# Substitutions in a minibinder against a DjlA N-terminal domain protein

The target is the co-chaperone DjlA N-terminal domain-containing protein from a Myxococcales bacterium.

Target sequence: MHDLYEGIELSKGQTEWICRGLLDLAAVDGIHENEYALIGEFYASSGGDPGDLSSLEGKFDLKAAAAALSAGGEAAVEAFLISCYLLIYADGNHSDPERKRIGEYADAFGISAEGLSKLHLKARLYLLEMLAAGLRNKDAVREVAGAELGLSADEIAGSMTKED

Starting minibinder: MSRLARRLRRRAYRRVRRFLAENDLTAKEILQFVVNIFIILLALIFLARNREEGAGEEEEEEEEEEAEEELEERLEEVEEEFEQ

Every structure and outcome here is a computational prediction, and none has been tested by experiment.

## Variant 1: F38V and R51H

With F38V and R51H, the design is expected to be a weaker binder than the starting sequence, which remains the incumbent. The binder's Phe38, on helix 2, lies against target Leu4, Leu86, Tyr126 and Met130, whereas binder Arg51 has no lasting contact. The variant cannot be placed reliably on the target, so its new contacts are unknown. Disturbing that largely hydrophobic patch may matter, but the two substitutions cannot be separated.

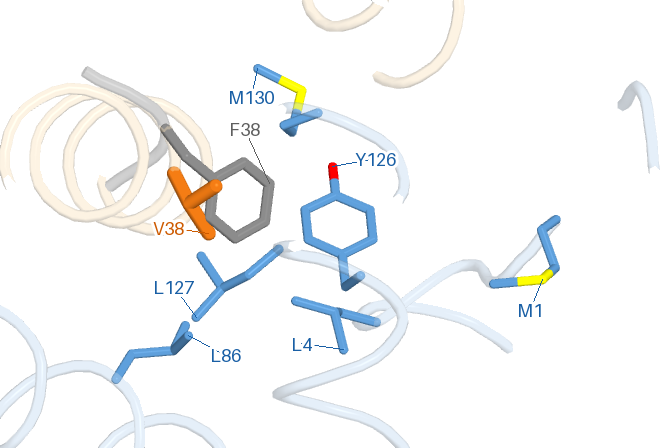
F38V near target Leu4, Leu86, Tyr126 and Met130, with the old side chain in gray, the new one in orange and target residues in blue. Each close-up shows one of several predicted models, with close polar atoms joined by dashes; some don't hold up in repeat predictions, and the text doesn't count them.

## Variant 2: L47V and N50Q

L47V and N50Q together give what is expected to be a weaker binder, and neither is kept. In the incumbent, Leu47 on helix 2 rests against target Ser45, which binder Asn50 only grazes. The variant's position on the target is too uncertain to interpret. Valine's branched side chain suits helices less well than leucine's, though either substitution could be responsible.

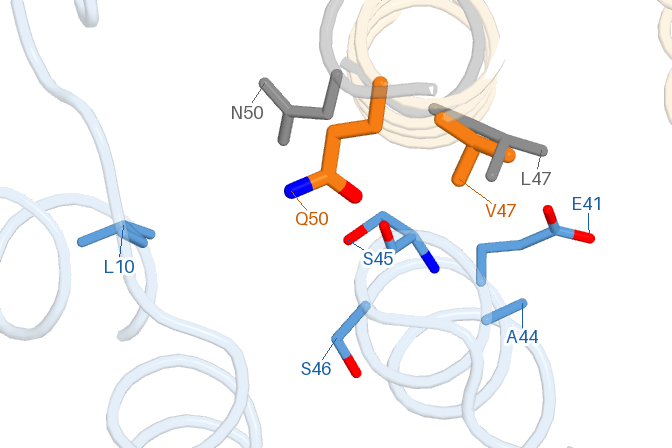
L47V and N50Q near target Glu41, Ser45 and Ser46, with the variant superimposed on the earlier design's pose.

## Variant 3: L47G

L47G is expected to make a much stronger binder, and it becomes the incumbent. Gly47 retains only a faint contact with target Ser45. Elsewhere, binder Arg17, Leu20 and Leu31 gain contacts with target Arg136, Gly134 and Leu127, respectively, while binder Val16 leaves target Gly134 and binder Phe38 leaves target Leu4. Glycine usually destabilizes helices, but removing bulk beside a small polar serine may let the whole binder settle more favorably.

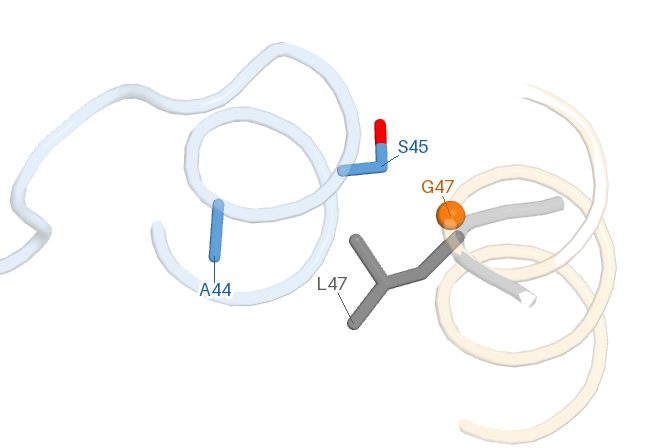
L47G beside target Ala44 and Ser45.

## Variant 4: A5I and Q32F

The pair A5I and Q32F is expected to yield a much weaker binder and is discarded. Ala5, on binder helix 1, just brushes target Asp3. Gln32, on helix 2, lies against target Asp91 and Gly92 and hydrogen-bonds to the Asp91 backbone. No trustworthy arrangement emerges for the variant. A phenylalanine side chain cannot make that bond, which is a plausible cost, although A5I may contribute too.

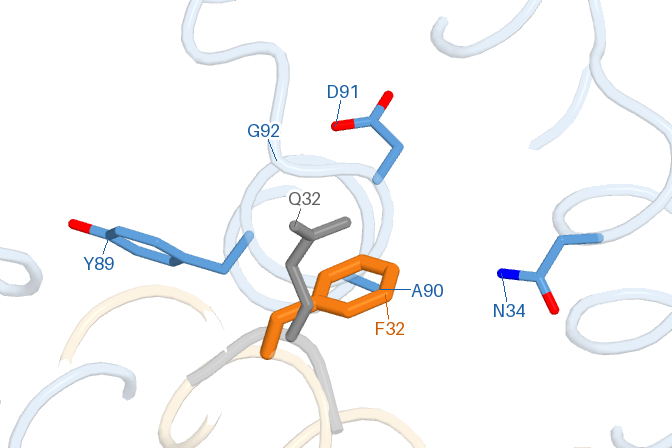
Q32F near target Ala90, Asp91 and Gly92, with the variant overlaid on the earlier design's pose.

## Variant 5: L20F

A weaker binder is expected from L20F, so the incumbent stands. Leu20, on binder helix 1, sits against target Gly134 and Leu135. Phenylalanine reaches the same residues, while binder Leu31 loses touch with target Leu127. The larger, rigid ring may shift the neighboring packing without finding a new partner.

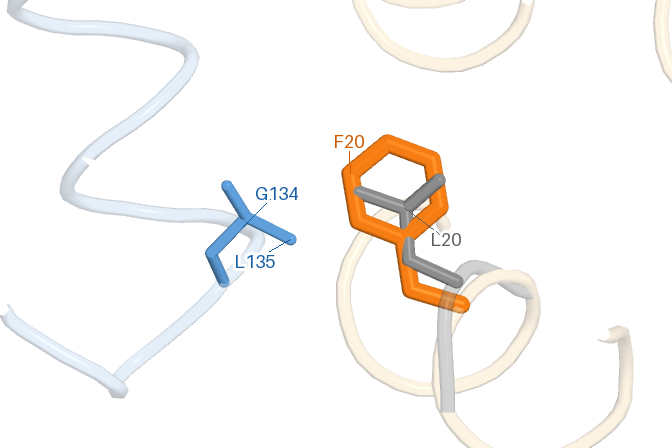
L20F with target Gly134 and Leu135.

## Variant 6: A5L

A5L is expected to be a weaker binder and is dropped. Binder Leu5 does not maintain even alanine's light contact with target Asp3. Binder Phe38 regains target Leu4, but binder Arg17 parts from target Arg136, and binder Asn36 loses its hydrogen bond to the target's Ala90 backbone. Extra hydrophobic bulk seems to offer nothing at this polar edge, though the contacts do not explain the distant changes.

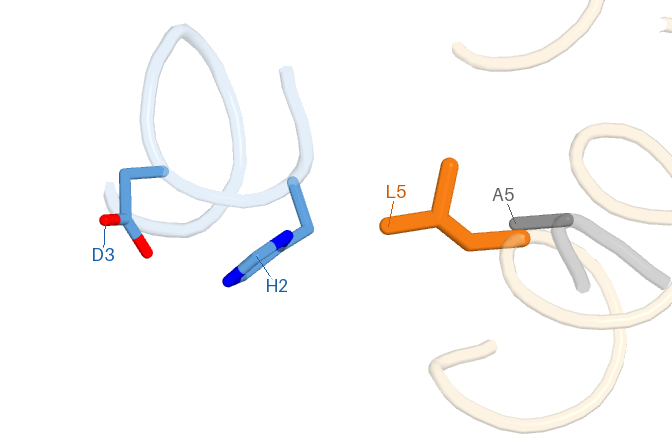
A5L near target His2 and Asp3.

## Variant 7: L20I and E70W

Combining L20I with E70W is expected to produce a weaker binder, leaving the incumbent in place. Binder Ile20 keeps target Leu135 but loses Gly134. On helix 3, Trp70 removes the like-charge pairing of Glu70 with target Glu41, yet makes little contact itself. Binder Lys28 gains target Glu148, and binder Leu31 loses target Leu127. A poorer fit at position 20 may outweigh any electrostatic relief, but neither effect is isolated.

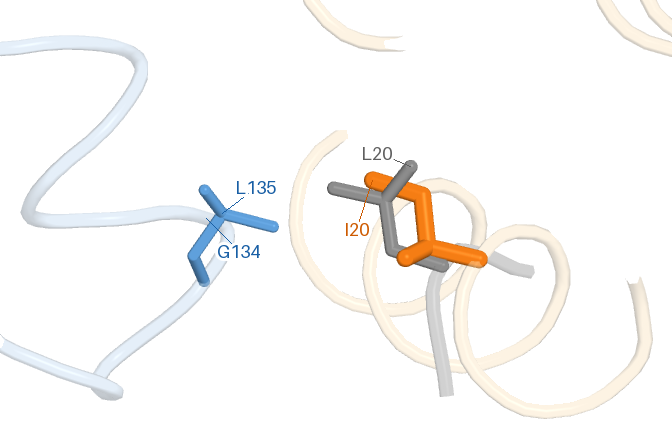
L20I with target Gly134 and Leu135.

## Variant 8: A5Q and R9K

With A5Q and R9K, binding is expected to stay about the same, and the incumbent is retained. Binder Ala5 and Arg9 both skim target Asp3, and neither replacement holds a consistent contact. Binder Phe38 again picks up target Leu4. This end of helix 1 appears peripheral enough to tolerate these polar side chains.

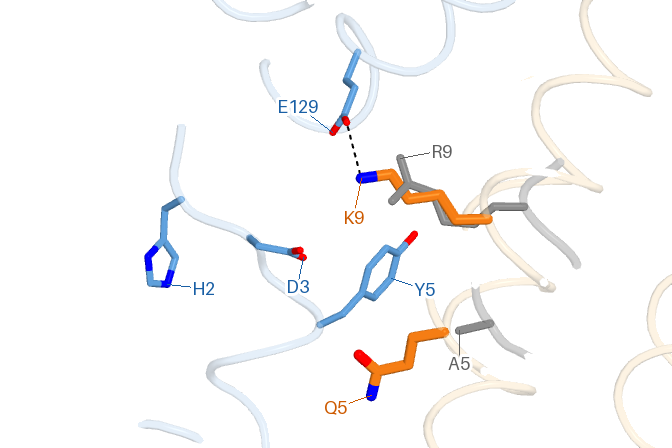
A5Q and R9K near target His2, Asp3, Tyr5 and Glu129.

## Variant 9: R74Y

R74Y gives a design that is expected to be a weaker binder, and it is not adopted. Arg74, on binder helix 3, lies along target Glu41 and forms a salt bridge with it. Tyrosine preserves the contact but has no positive charge. The hydrogen bond from binder Asn36 to the target's Ala90 backbone also disappears. Charge pairing is probably what makes arginine useful here.

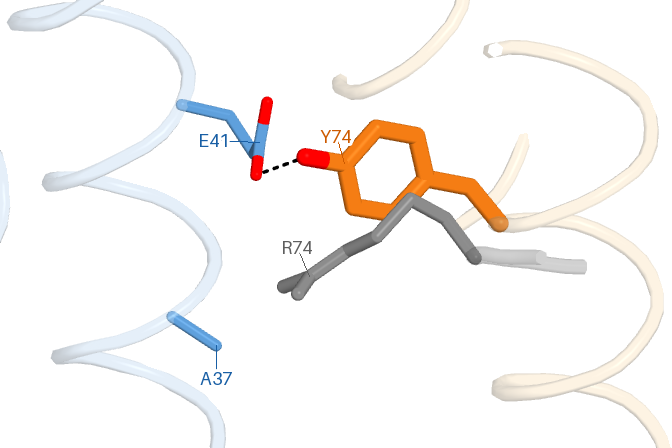
R74Y with target Ala37 and Glu41.

## Variant 10: F46L

F46L is expected to be a stronger binder and takes over as the incumbent, with L47G retained. Phe46, on binder helix 2, contacts target Tyr5, Leu10 and Phe42. Leucine keeps Tyr5 and Phe42 and exchanges Leu10 for Ser45, so a smaller, more flexible hydrophobic group may fit better against these aromatic rings.

There are apparent costs. Binder Glu53 approaches the like-charged target Glu9, binder Gln32 no longer rests on target Asp91, and binder Asn36 loses its bond to the target's Ala90 backbone. That bond evidently does not decide the outcome alone.

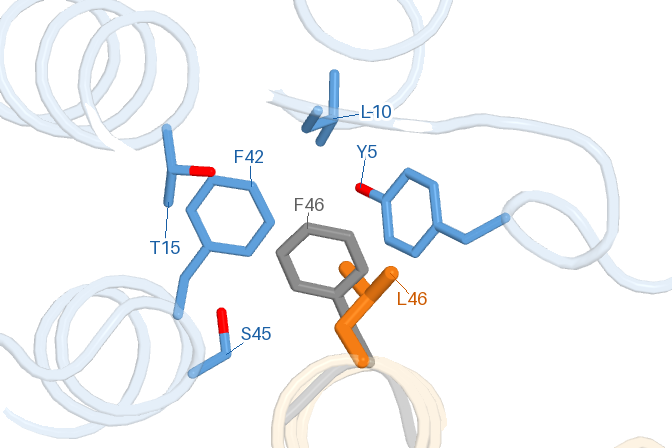
F46L among target Tyr5, Leu10, Phe42 and Ser45.

## Variant 11: L20F

Applied to the incumbent that carries Leu46, L20F is expected to make a much weaker binder and is set aside. Binder Phe20 touches target Gly134 and Leu135 just as leucine does, so the contacts do not account for the drop. The substitution has now fared poorly in both backgrounds, suggesting that side-chain shape matters here.

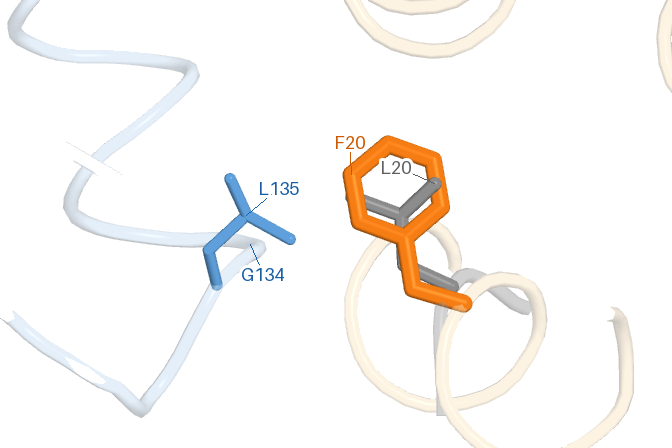
L20F against target Gly134 and Leu135.

## Variant 12: I39L

The expectation for I39L is a much weaker binder, and isoleucine stays. Ile39, in the middle of binder helix 2, nestles against target Leu38 and Leu86. Leucine keeps both and adds target Phe42, which binder Leu42 now touches too. However, binder Ile30 loses target Val144, and binder Phe38 loses target Leu127. Moving the side chain's branch point may draw the helix toward one side of its site at the expense of the other.

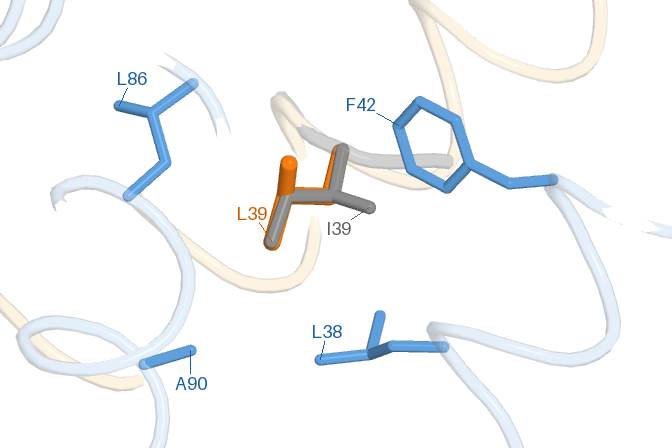
I39L among target Leu38, Phe42, Leu86 and Ala90.

## Variant 13: L20A

L20A is expected to leave a much weaker binder, so it is not carried forward. Binder Ala20 loses target Gly134 and scarcely reaches Leu135. Binder Val16 comes into contact with target Gly134, while binder Phe38 loses target Met130. Alanine seems too short to cover this patch. Together with the phenylalanine and isoleucine variants, this points to a preference for leucine's size and shape.

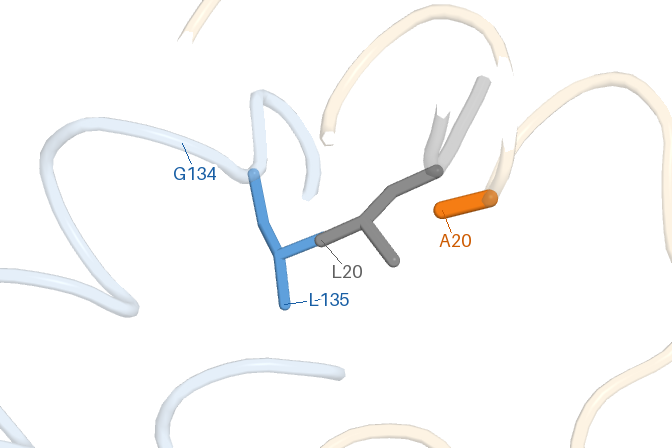
L20A near target Gly134 and Leu135.

## Variant 14: F38A and A43F

Together, F38A and A43F are expected to make a stronger binder, and both join the incumbent. Binder Ala38 gives up phenylalanine's contacts with target Leu86 and Leu127, keeps Tyr126 and Met130, and forms a hydrogen bond to Tyr126 through its own backbone. Further along helix 2, Ala43 touches only target Glu41, whereas Phe43 also reaches the rings of target Tyr5 and Phe42.

Binder Asn36 recovers its bond to the target's Ala90 backbone, while binder Lys28 loses its bond and contact with target Gly92, and binder Val35 leaves target Leu86. Shifting aromatic bulk along the helix may improve the fit, but neither substitution can take the credit alone. The result also shows that position 38 need not be large, so size alone cannot explain the F38V variant.

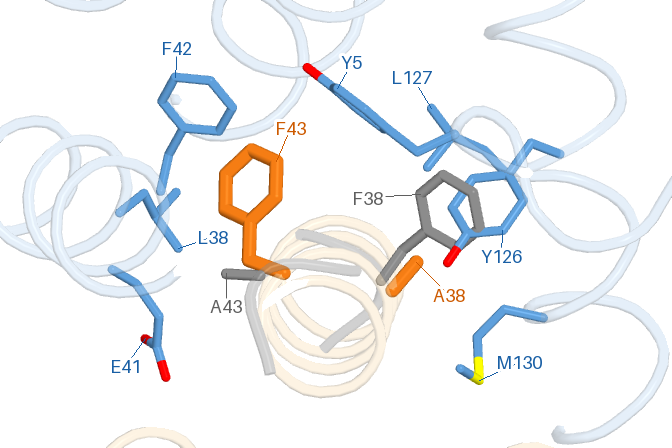
F38A and A43F with target Tyr5, Glu41, Phe42, Tyr126 and Met130.

## Variant 15: K28H

K28H is expected to be neither a stronger nor a weaker binder, and the incumbent is unchanged. Lys28, near the start of binder helix 2, has only a glancing contact with target Glu148. Histidine hydrogen-bonds to Glu148 and rests against it and target Gly92. Binder Arg49 also gains a salt bridge with target Asp3. These polar interactions may merely replace ones with water, giving little net benefit.

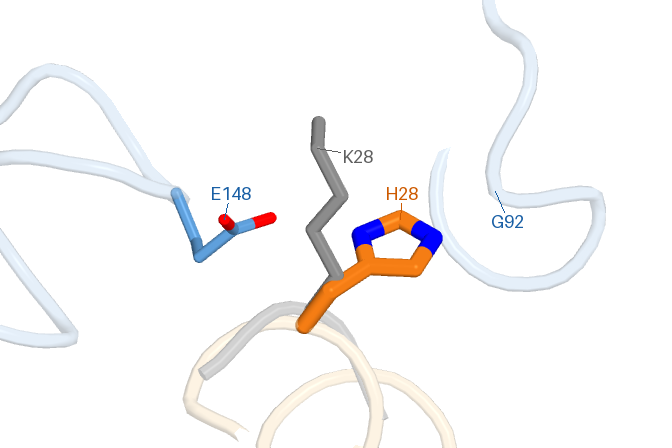
K28H with target Gly92 and Glu148.

## Variant 16: N50Y

A much weaker binder is expected with N50Y, which is discarded. In the incumbent, binder Asn50 hydrogen-bonds to the backbone of target Ser45. Tyrosine loses that bond and leans on target Ser46, while binder Leu46 comes away from target Ser45. Binder Arg49 gains the salt bridge with target Asp3, without rescuing the design. A compact amide probably suits this polar spot better than a bulky ring.

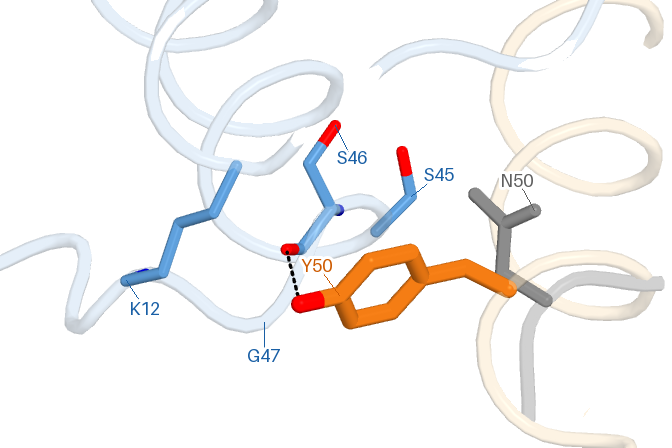
N50Y near target Ser45, Ser46 and Gly47.

## Variant 17: R9P and A38G

R9P with A38G is expected to be a much weaker binder, and the incumbent stays. Binder Arg9 contacts target His2, whereas proline meets target Met1. Binder Gly38 keeps the backbone hydrogen bond to target Tyr126 but loses alanine's packing against Tyr126 and Met130. The salt bridge between binder Arg49 and target Asp3 appears here too. Both proline and glycine can destabilize helices, so the loss may come from either substitution or both.

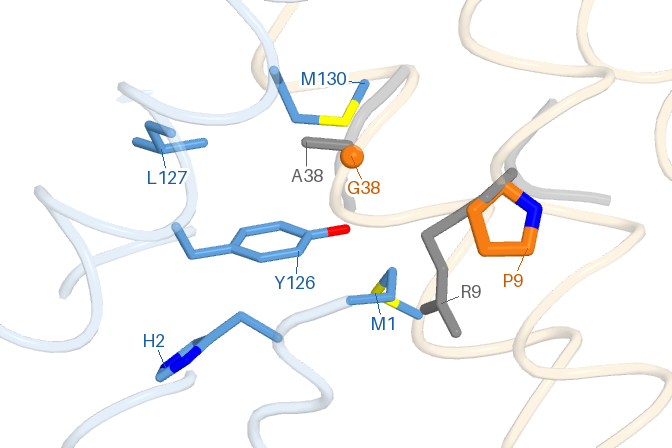
R9P and A38G with target Met1, His2, Tyr126 and Met130.

## The resulting design

The best design is variant 14, which carries F38A, A43F, F46L and L47G. It is expected to be a much stronger binder than the starting design, and its interface is modelled with confidence.

Final sequence: MSRLARRLRRRAYRRVRRFLAENDLTAKEILQFVVNIAIILLFLILGARNREEGAGEEEEEEEEEEAEEELEERLEEVEEEFEQ

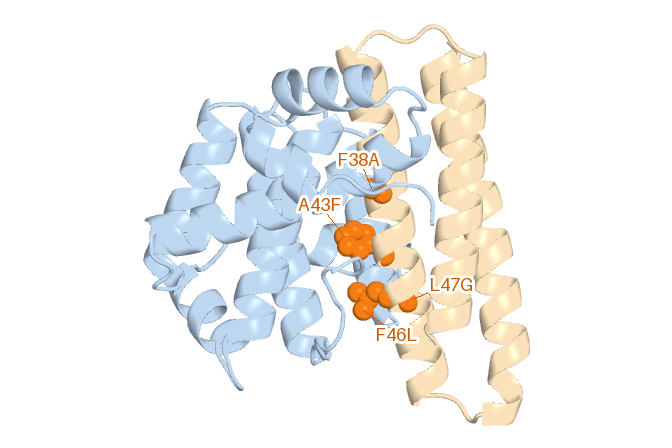
The whole final complex, with the target in pale blue, the binder in pale orange and the side chains that differ from the start as orange spheres.

## What this target wants from a binder

The predictions favor a mostly hydrophobic face along binder helix 2. Leu31, Val34 and Val35 cover target Leu149, Met130, Leu131, Tyr89 and Leu127, while Ile39 meets target Leu38 and Leu86. Binder Leu42, Phe43 and Leu46 gather around target Tyr5, with the latter two also touching target Phe42. Isoleucine is favored over leucine at 39, leucine over phenylalanine at 46, and glycine over leucine at 47. Alanine at 38 is favored in combination with phenylalanine at 43.

On binder helix 1, Tyr13, Val16, Arg17 and Leu20 cover the target from Met130 to Leu135. Position 20 does best with leucine among the residues tried.

Polar groups complete the modelled interface. Binder Gln32 and Asn36 hydrogen-bond to the target's Ala90 backbone, binder Asn50 bonds to the target's Ser45 backbone, and binder Arg74 pairs with target Glu41. The predictions favor keeping the small amide at 50 and the positive charge at 74.

They disfavor aromatic rings at binder positions 20, 50 and 74, alanine at 20 and leucine at 5. Phenylalanine at 32, proline at 9 and valine or glycine at 38 also warrant caution, although each appears only alongside another substitution. Throughout, a suitable shape seems to count for more than added contacts.